The target was a phosphopantetheine-binding protein from Bacillus, or possibly a single domain of one.

Target sequence: MRKVSRQGVEYIAPCTPTEQALVTAWESVLGVKRIGLLDNFYDLGGDSIKSIQVSSRLFQAGYKVEMKHLLKYPTIGATQRIC

The site was mostly helical. One stretch, from Ser48 to Phe59, included the hydrophobic Ile49 and Ile52 and the polar Gln53 and Ser56. Another ran from Lys64, in a loop, through Val65, Met67, Lys68 and Leu71 to Lys72.

The binder was a 92-residue minibinder that met this site with its first and third helices.

Starting sequence: SPEEERQYAKQRILMRILAVSEGNPDVPLDEKDIRLLELSDAEEIFILLQDIKKDFVEEKDLEDPENKKLLKIYKKFIKEMAERIEFLKKNN

This is the structural model for those sequences.
């Protein structure tokens, strides 16, 4: 089981509706609050199974999120840059 | 629409992988869903399954019969994605 680590990570709040949806999905699946755009999914205790859970929640909410991007660039900021 | 059908097929495959991982090994992948996958999605699922298998092998007692069964299921899903990927590369 991986440790949750947020040391040295700048907090950048979600701005767009898509960023807010991603934050909500990540918080729900990971059990971590106040997730910012620069937090790393795997540093927060994410894994490939949890990434499916995130993808499912976003799909049900009407969003298309490419899991390959999350596997390579595991921050919300790398997916969405508009604030 | 055809794009929506492809996205629903991808989602059903992901949900079956999740269901199997959560202890429901009787949930096979649907061949009709696999046939709707485009190359990028098949490659994405293949990488995902390899990551799941790697973590599983590293963390679980593989002498446990239930873990042996699940490992075989992950290997089967990986083979199915590999075959889909090869088909798509051959038949562009």
């Amino acid at each position: 089981m991986r440790k949750v680590s947020r040391q040295g990570v700048e907090y950048i709040a979600p701005c767009t509706p898509t960023e807010q949806a991603l934050v909500t999905a990540w918080e729900s699946v990971l059990g971590v609050k106040r997730i910012g755009l620069l937090d790393n999914f795997y540093d927060l205790g994410g894994d490939s199974i949890k990434s499916i859970q995130v993808s499912s929640r976003l799909f049900q909410a009407g969003y298309k999120v490419e899991m390959k991007h999350l596997l390579k660039y595991p921050t919300i900021g790398a997916t969405q840059r508009i604030c | 629409s055809p794009e929506e059908e492809r996205q629903y097929a991808k989602q059903r495959i992901l949900m079956r992988i999740l269901a199997v991982s959560e202890g429901n090994p009787d949930v096979p992948l649907d061949e009709k869903d696999i046939r709707l996958l485009e190359l990028s999605d098949a490659e994405e699922i293949f990488i995902l399954l390899q990551d799941i298998k790697k973590d599983f092998v590293e963390e679980k007692d593989l002498e446990d019969p239930e873990n042996k069964k699940l490992l075989k299921i992950y290997k089967k899903f990986i083979k199915e994605m590999a075959e889909r990927i090869e088909f798509l590369k051959k038949n562009n």

Each step made one change to the parent sequence, meaning the best design so far, and only an improvement replaced that parent. All structures and binding effects described here came from computation, without measurement, and may be mistaken.

## Step 1: position 17

Changing isoleucine 17 to glutamine, in the binder's first helix, made predicted binding weaker. Both side chains rested against the target's Ile52, so contact alone was not enough. A polar amide probably suited that hydrocarbon surface less well than isoleucine did.

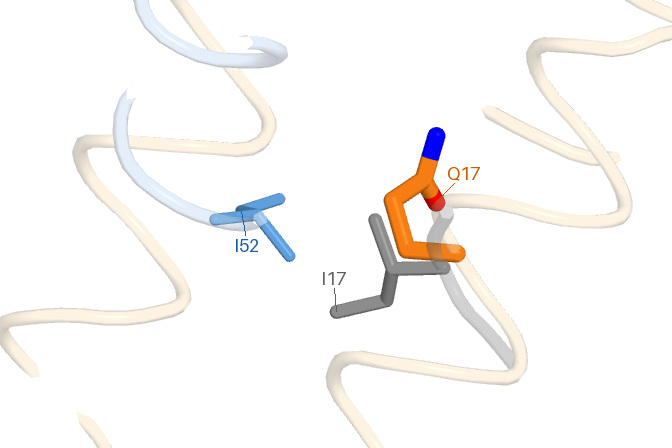
Isoleucine 17 to glutamine beside target Ile52, with the old side chain gray, the new one orange and target residues blue. Each close-up shows one of several predicted models, with close polar atoms joined by dashes; the text counts only contacts that most of the models share.

## Step 2: position 8

Tyrosine 8 to alanine, also in the first helix, was predicted to be harmless. The ring had lain against target Phe59, which alanine hardly reached. Meanwhile binder Gln7 met target Lys64 and binder Gln11 hydrogen-bonded to target Ser55, perhaps compensating. With no net gain, tyrosine stayed.

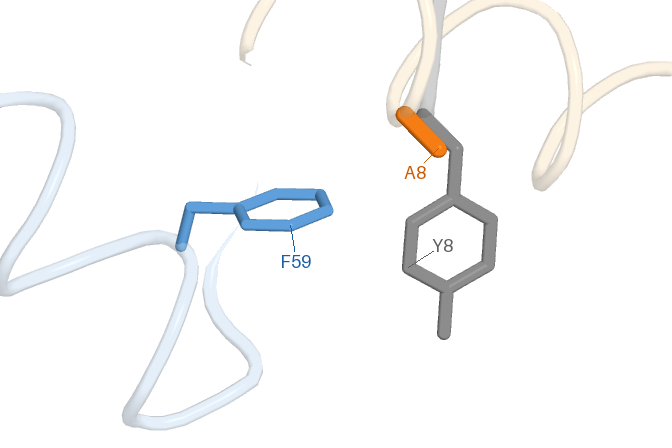
Tyrosine 8 to alanine, with target Phe59.

## Step 3: position 11

Shortening glutamine 11 to asparagine left predicted binding about the same. The smaller amide, on the first helix, still touched target Phe59, and binder Met15 gained contact with target Ser56. Glutamine's extra length seemed to matter little.

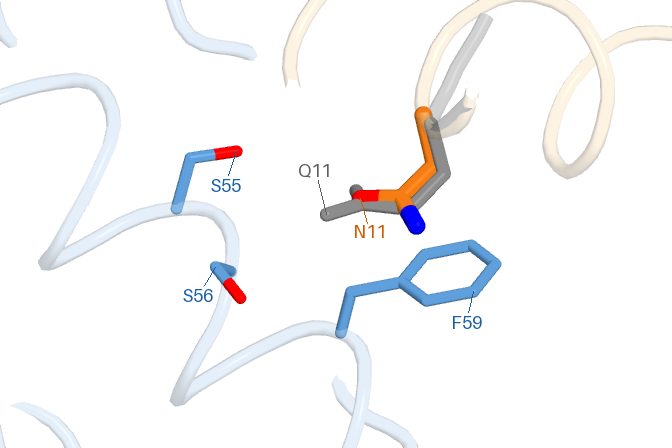
Glutamine 11 to asparagine, with target Ser55, Ser56 and Phe59.

## Step 4: position 17

The predicted effect of isoleucine 17 to aspartate was strongly negative. Where isoleucine had packed against target Ile52, the variant gave no reliable bound structure to inspect. Burying a charge against hydrocarbon is costly, which could explain why aspartate fared even worse than glutamine.

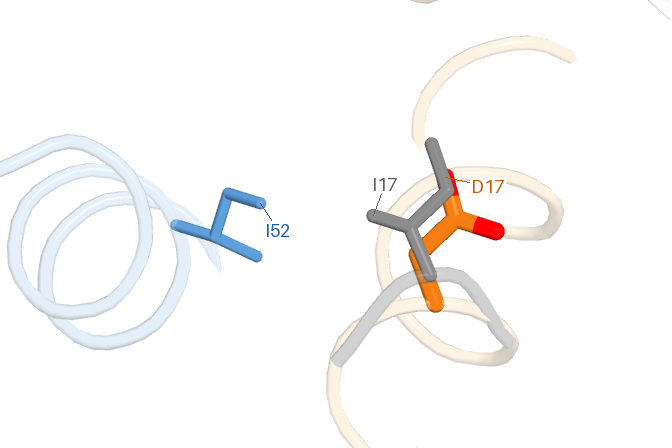
Isoleucine 17 to aspartate, with target Ile52.

## Step 5: position 52

Isoleucine 52 to valine, in the binder's third helix, had an essentially neutral predicted effect. Valine kept the contact with target Ile49 but lost that with target Ser48, as did binder Leu48. Binder Asp55 instead hydrogen-bonded to that serine's side chain and backbone, possibly offsetting the lost packing.

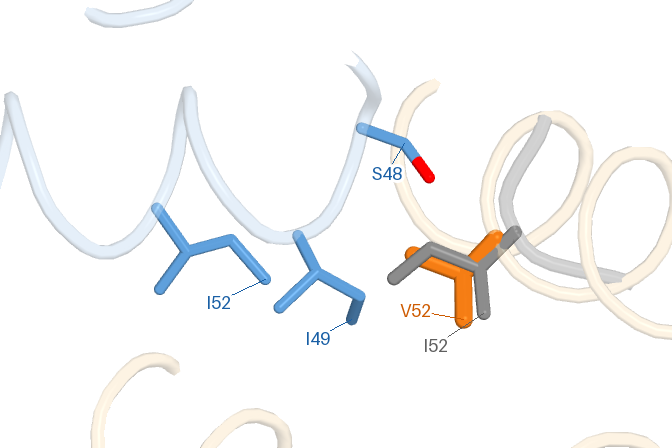
Binder isoleucine 52 to valine, with target Ser48, Ile49 and Ile52.

## Step 6: position 11

With glutamine 11 changed to histidine, predicted binding was stronger. Histidine retained the contact with target Phe59 and added target Ser56; a flat, partly polar ring plausibly suited a spot between an aromatic group and a hydroxyl.

Nearby, binder Gln7 settled against target Lys64 and hydrogen-bonded to the backbone of target Val65, while binder Lys10 packed against that valine. The benefit may therefore have been spread along the helix. The His11 design became the parent sequence.

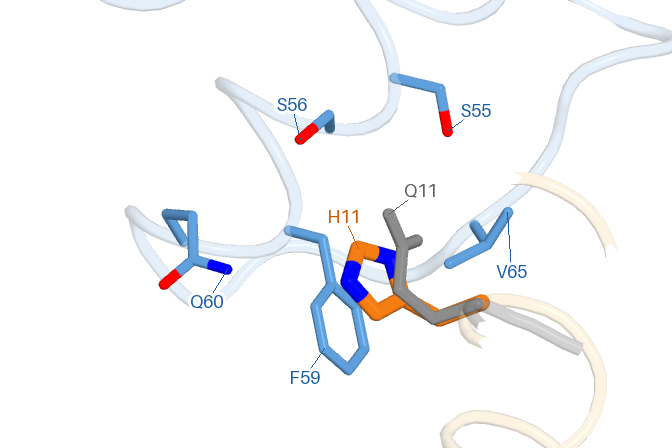
Glutamine 11 to histidine, with target Ser55, Ser56, Phe59, Gln60 and Val65.

## Step 7: position 10

Lysine 10 to tyrosine, in the first helix, was predicted to be harmful. Lysine had packed against target Val65 and hydrogen-bonded to its backbone, whereas tyrosine lay against target Met67. Binder Gln7 also lost its bond to Val65, and binder Leu14 left target Ile52 and Met67. The ring's new contact apparently did not repay these losses.

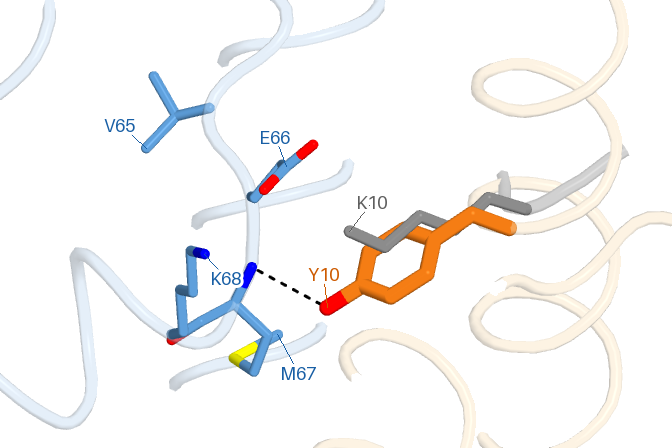
Lysine 10 to tyrosine, with target Val65, Glu66, Met67 and Lys68.

## Step 8: position 7

Predicted binding was weaker after glutamine 7, in the first helix, was changed to lysine. The new side chain still touched target Lys64, but brought like charges together and lacked glutamine's hydrogen bond to the target Val65 backbone. Binder Lys10 also let go of Val65, and binder Glu44 lost a bond to the target Lys68 backbone. Repulsion may have unsettled this region.

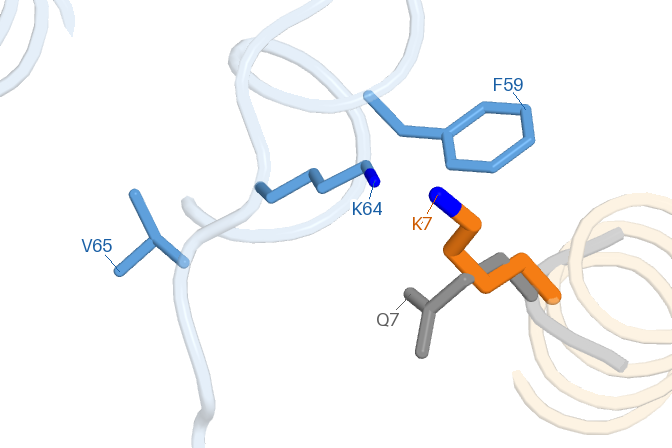
Glutamine 7 to lysine, with target Phe59, Lys64 and Val65.

## Step 9: position 40

Serine 40 to aspartate, in the third helix, made little difference to predicted binding. Serine had no lasting contact with the target, and aspartate only grazed target Lys68, probably too loosely for the opposite charges to help. Elsewhere, the hydrogen bond from binder Glu22 to target Gln53 disappeared.

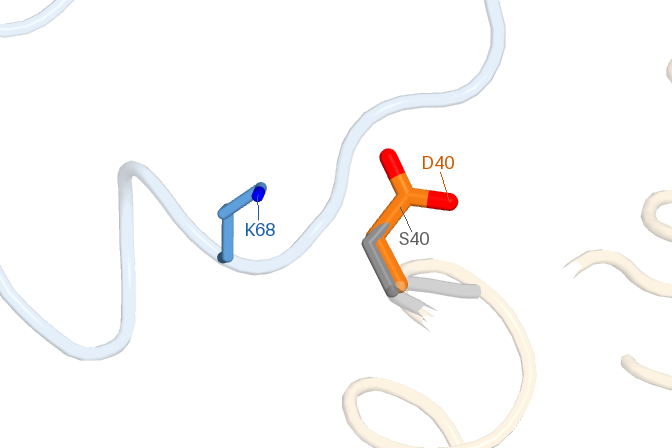
Serine 40 to aspartate, with target Lys68.

## Step 10: position 8

Replacing tyrosine 8 with arginine was predicted to be harmless. Like alanine earlier, arginine gave up most of the contact with target Phe59. That such different side chains were tolerated suggested that the tyrosine ring contributed little.

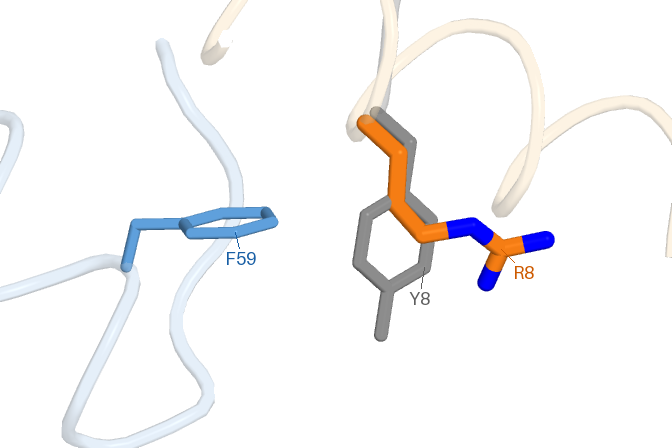
Tyrosine 8 to arginine, with target Phe59.

## Step 11: position 48

Leucine 48 to arginine, in the third helix, had a negative predicted effect. Leucine had fitted against target Ser48, Ile52 and Met67. Arginine kept the Ile52 contact and hydrogen-bonded to target Ser51 and the Met67 backbone, but binder Gln7 and Lys10 lost their bonds to target Val65, and Gln7 left target Lys64. A long, charged side chain probably fitted this largely hydrophobic spot poorly, despite its new bonds.

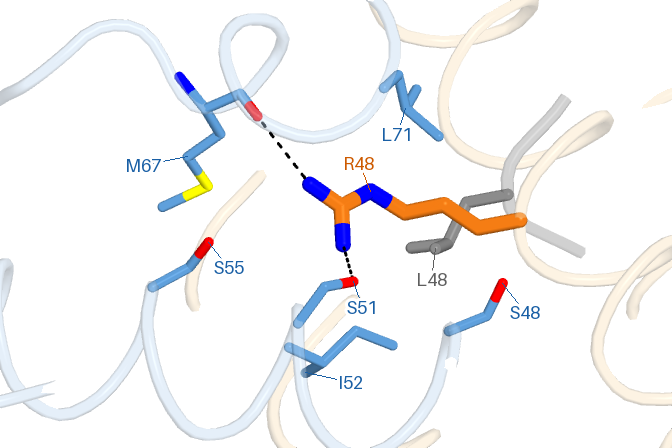
Leucine 48 to arginine, with target Ser48, Ser51, Ile52, Ser55, Met67 and Leu71.

## Step 12: position 22

Glutamate 22 to histidine, in the first helix, made predicted binding much weaker. Glutamate had hydrogen-bonded to target Gln53, which histidine merely brushed. Yet the same bond had vanished in step 9 without a penalty, so the contacts did not explain so large a drop.

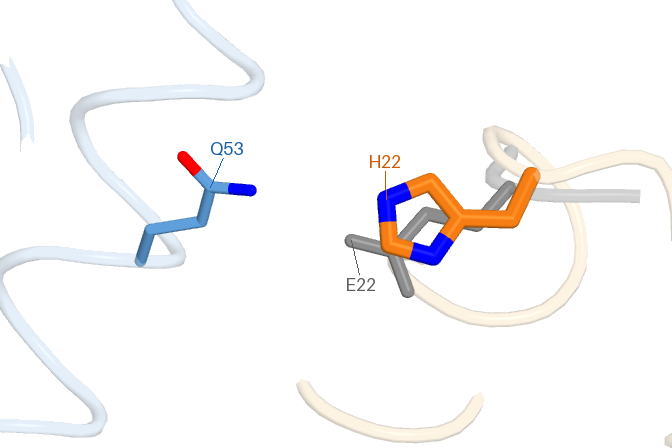
Glutamate 22 to histidine, with target Gln53.

## Step 13: position 53

Predicted binding barely moved when binder lysine 53 was changed to glutamate. Neither side chain at this third-helix position held a contact with the target, which probably explained why a charge reversal was tolerated. The bond between binder Glu22 and target Gln53 was again lost without evident cost.

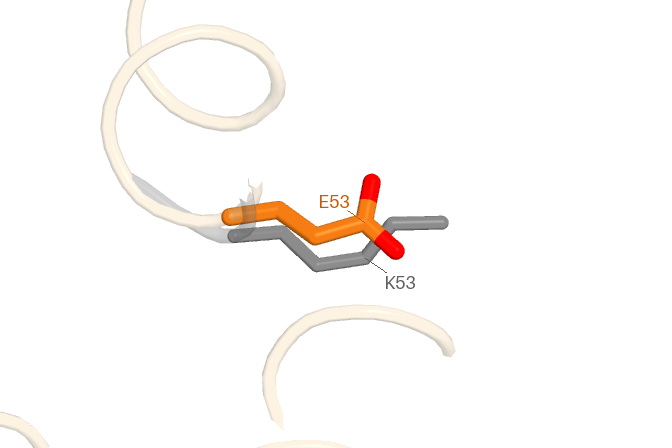
Binder lysine 53 to glutamate, with no target residue near enough to draw.

## Step 14: position 48

Leucine 48 to serine was predicted to be harmful. Leucine's packing gave way to glancing contacts with target Ser48, Met67 and Leu71, and binder Ile17 came away from target Ile52. A new hydrogen bond from binder Asp51 to target Ser48 did not rescue the design. Together with arginine, serine suggested that this position needed nonpolar bulk.

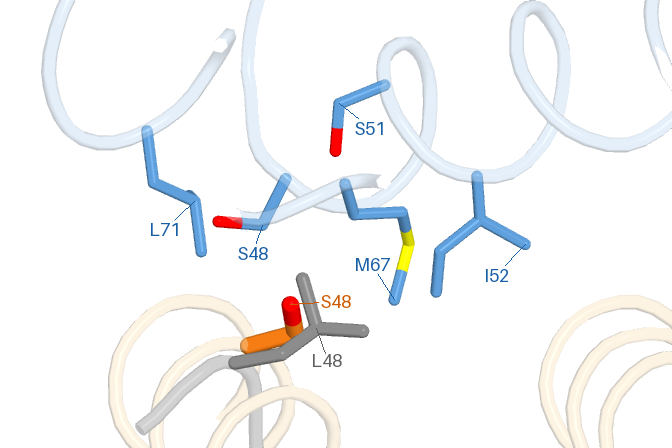
Binder leucine 48 to serine, with target Ser48, Ser51, Ile52, Met67 and Leu71.

## Step 15: position 11

For histidine 11 to lysine, the predicted effect was strongly negative. Lysine still touched target Phe59 and replaced histidine's packing on target Ser56 with a hydrogen bond. However, binder Gln7 and Lys10 both lost their hold on target Val65. A flexible, charged chain may have seated the helix less well than the compact ring.

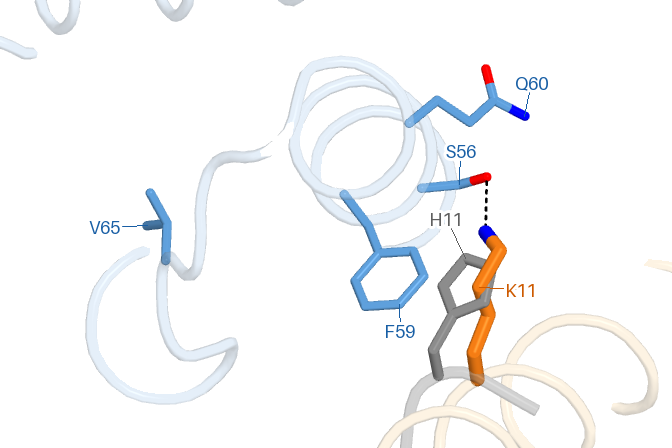
Histidine 11 to lysine, with target Ser56, Phe59, Gln60 and Val65.

## Step 16: position 52

Changing binder isoleucine 52 to phenylalanine left predicted binding far weaker. Isoleucine had nestled against target Ser48 and Ile49, but the variant could not be placed on the target with confidence. Since the smaller valine had been tolerated, crowding by the ring was a plausible cause.

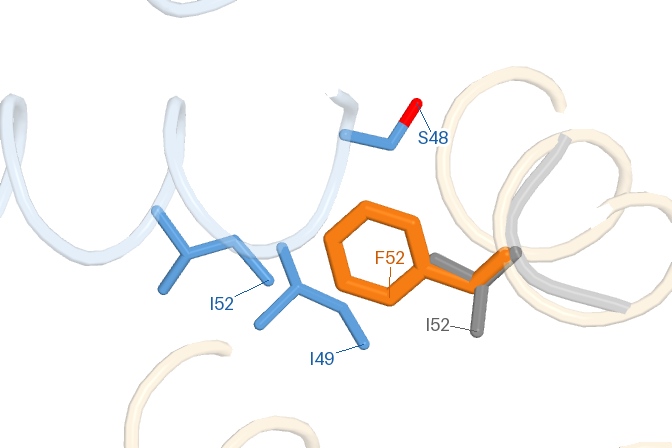
Binder isoleucine 52 to phenylalanine, overlaid on the parent's pose, with target Ser48, Ile49 and Ile52.

## Step 17: position 10

Lysine 10 to phenylalanine was predicted to be helpful. The ring gave up lysine's contacts with target Val65 and packed against target Met67, Lys68 and Leu71. Binder Tyr8 reached target Lys64, binder His11 reached target Met67, and binder Asp41 formed a salt bridge with target Lys68. This design became the parent sequence.

As with tyrosine in step 7, binder Gln7 lost its backbone hydrogen bond and binder Leu14 lost its packing, so those losses could not explain the opposite outcomes. Tyrosine differs only by a hydroxyl, which may have kept its ring from settling against target Leu71.

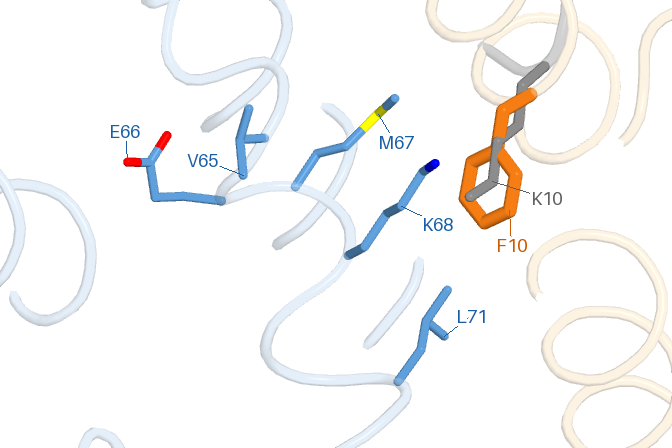
Lysine 10 to phenylalanine, with target Val65, Glu66, Met67, Lys68 and Leu71.

## Step 18: position 15

Methionine 15 to asparagine, in the first helix, was predicted to be very harmful. Packing against target Ser56 became a hydrogen bond, while binder Phe10 lost target Lys68 and Leu71, and binder Tyr8 lost target Lys64. New contacts from binder Gln7, Glu44 and Leu48 did not compensate. Methionine's longer, nonpolar side chain may have helped position the helix for Phe10.

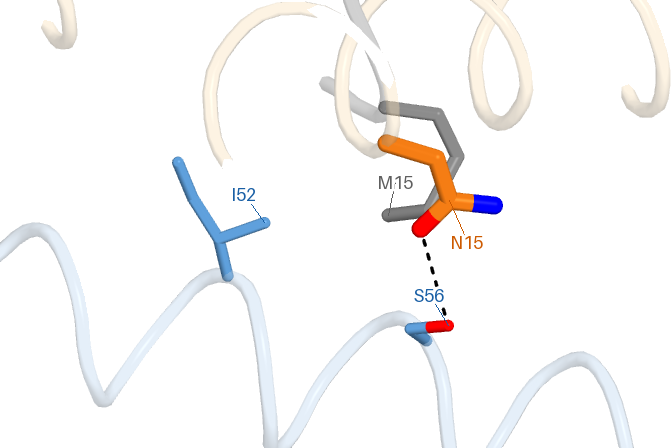
Methionine 15 to asparagine, with target Ile52 and Ser56.

## Step 19: position 51

Aspartate 51 to asparagine, in the third helix, left predicted binding essentially unchanged. Both residues only skimmed target Ser48, so the charge seemed unimportant here. The parent sequence was kept.

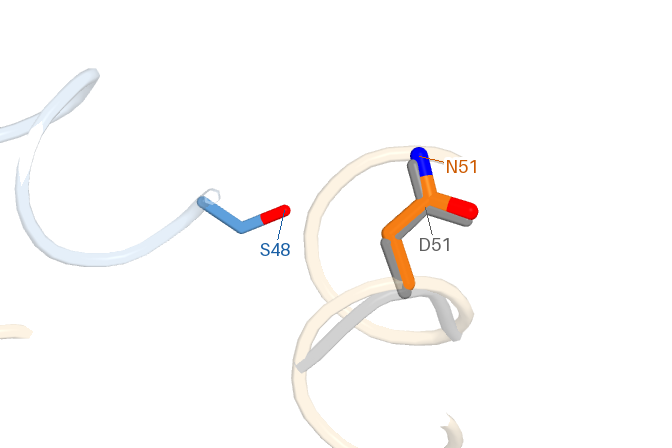
Aspartate 51 to asparagine, with target Ser48.

## The resulting design

The best design came from step 17 and carried two changes, glutamine 11 to histidine and lysine 10 to phenylalanine. Its predicted binding was much stronger than that of the starting design, and its interface was modelled with confidence.

Final sequence: SPEEERQYAFHRILMRILAVSEGNPDVPLDEKDIRLLELSDAEEIFILLQDIKKDFVEEKDLEDPENKKLLKIYKKFIKEMAERIEFLKKNN

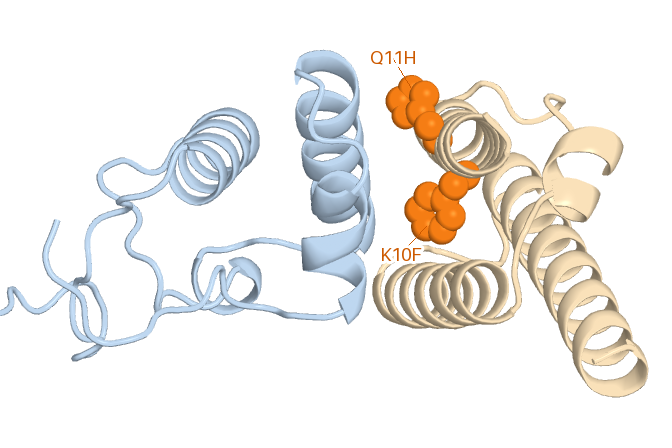
The whole final complex, with the target pale blue, the binder pale orange and the side chains that differ from the start as orange spheres.

## What the target wanted

The predictions favored well-fitted nonpolar side chains at the core of the interface. On the binder, that meant phenylalanine at 10 against target Met67, Lys68 and Leu71, methionine at 15 against target Ser56, and isoleucine at 17 and leucine at 48 around target Ile52. Binder Leu18 also covered that isoleucine but was never varied. Binder position 52 suited isoleucine or valine beside target Ile49, and histidine was the best residue tried at 11, among target Ser56, Phe59 and Met67.

Among the polar positions, the predictions preferred glutamine to lysine at binder position 7, next to target Lys64, and glutamate to histidine at 22, for unclear reasons. Binder Asp41 and Glu44 paired with target Lys68 and Lys72 in the final model, though neither was tested directly. Binder positions 8, 40, 51 and 53 tolerated the changes tried.

The predictions argued against polar or charged replacements at binder positions 15, 17 and 48, lysine at 7 or 11, tyrosine at 10 and a bulky ring at 52. At 11, 15 and 48, trading packing for a new hydrogen bond came with weaker predicted binding.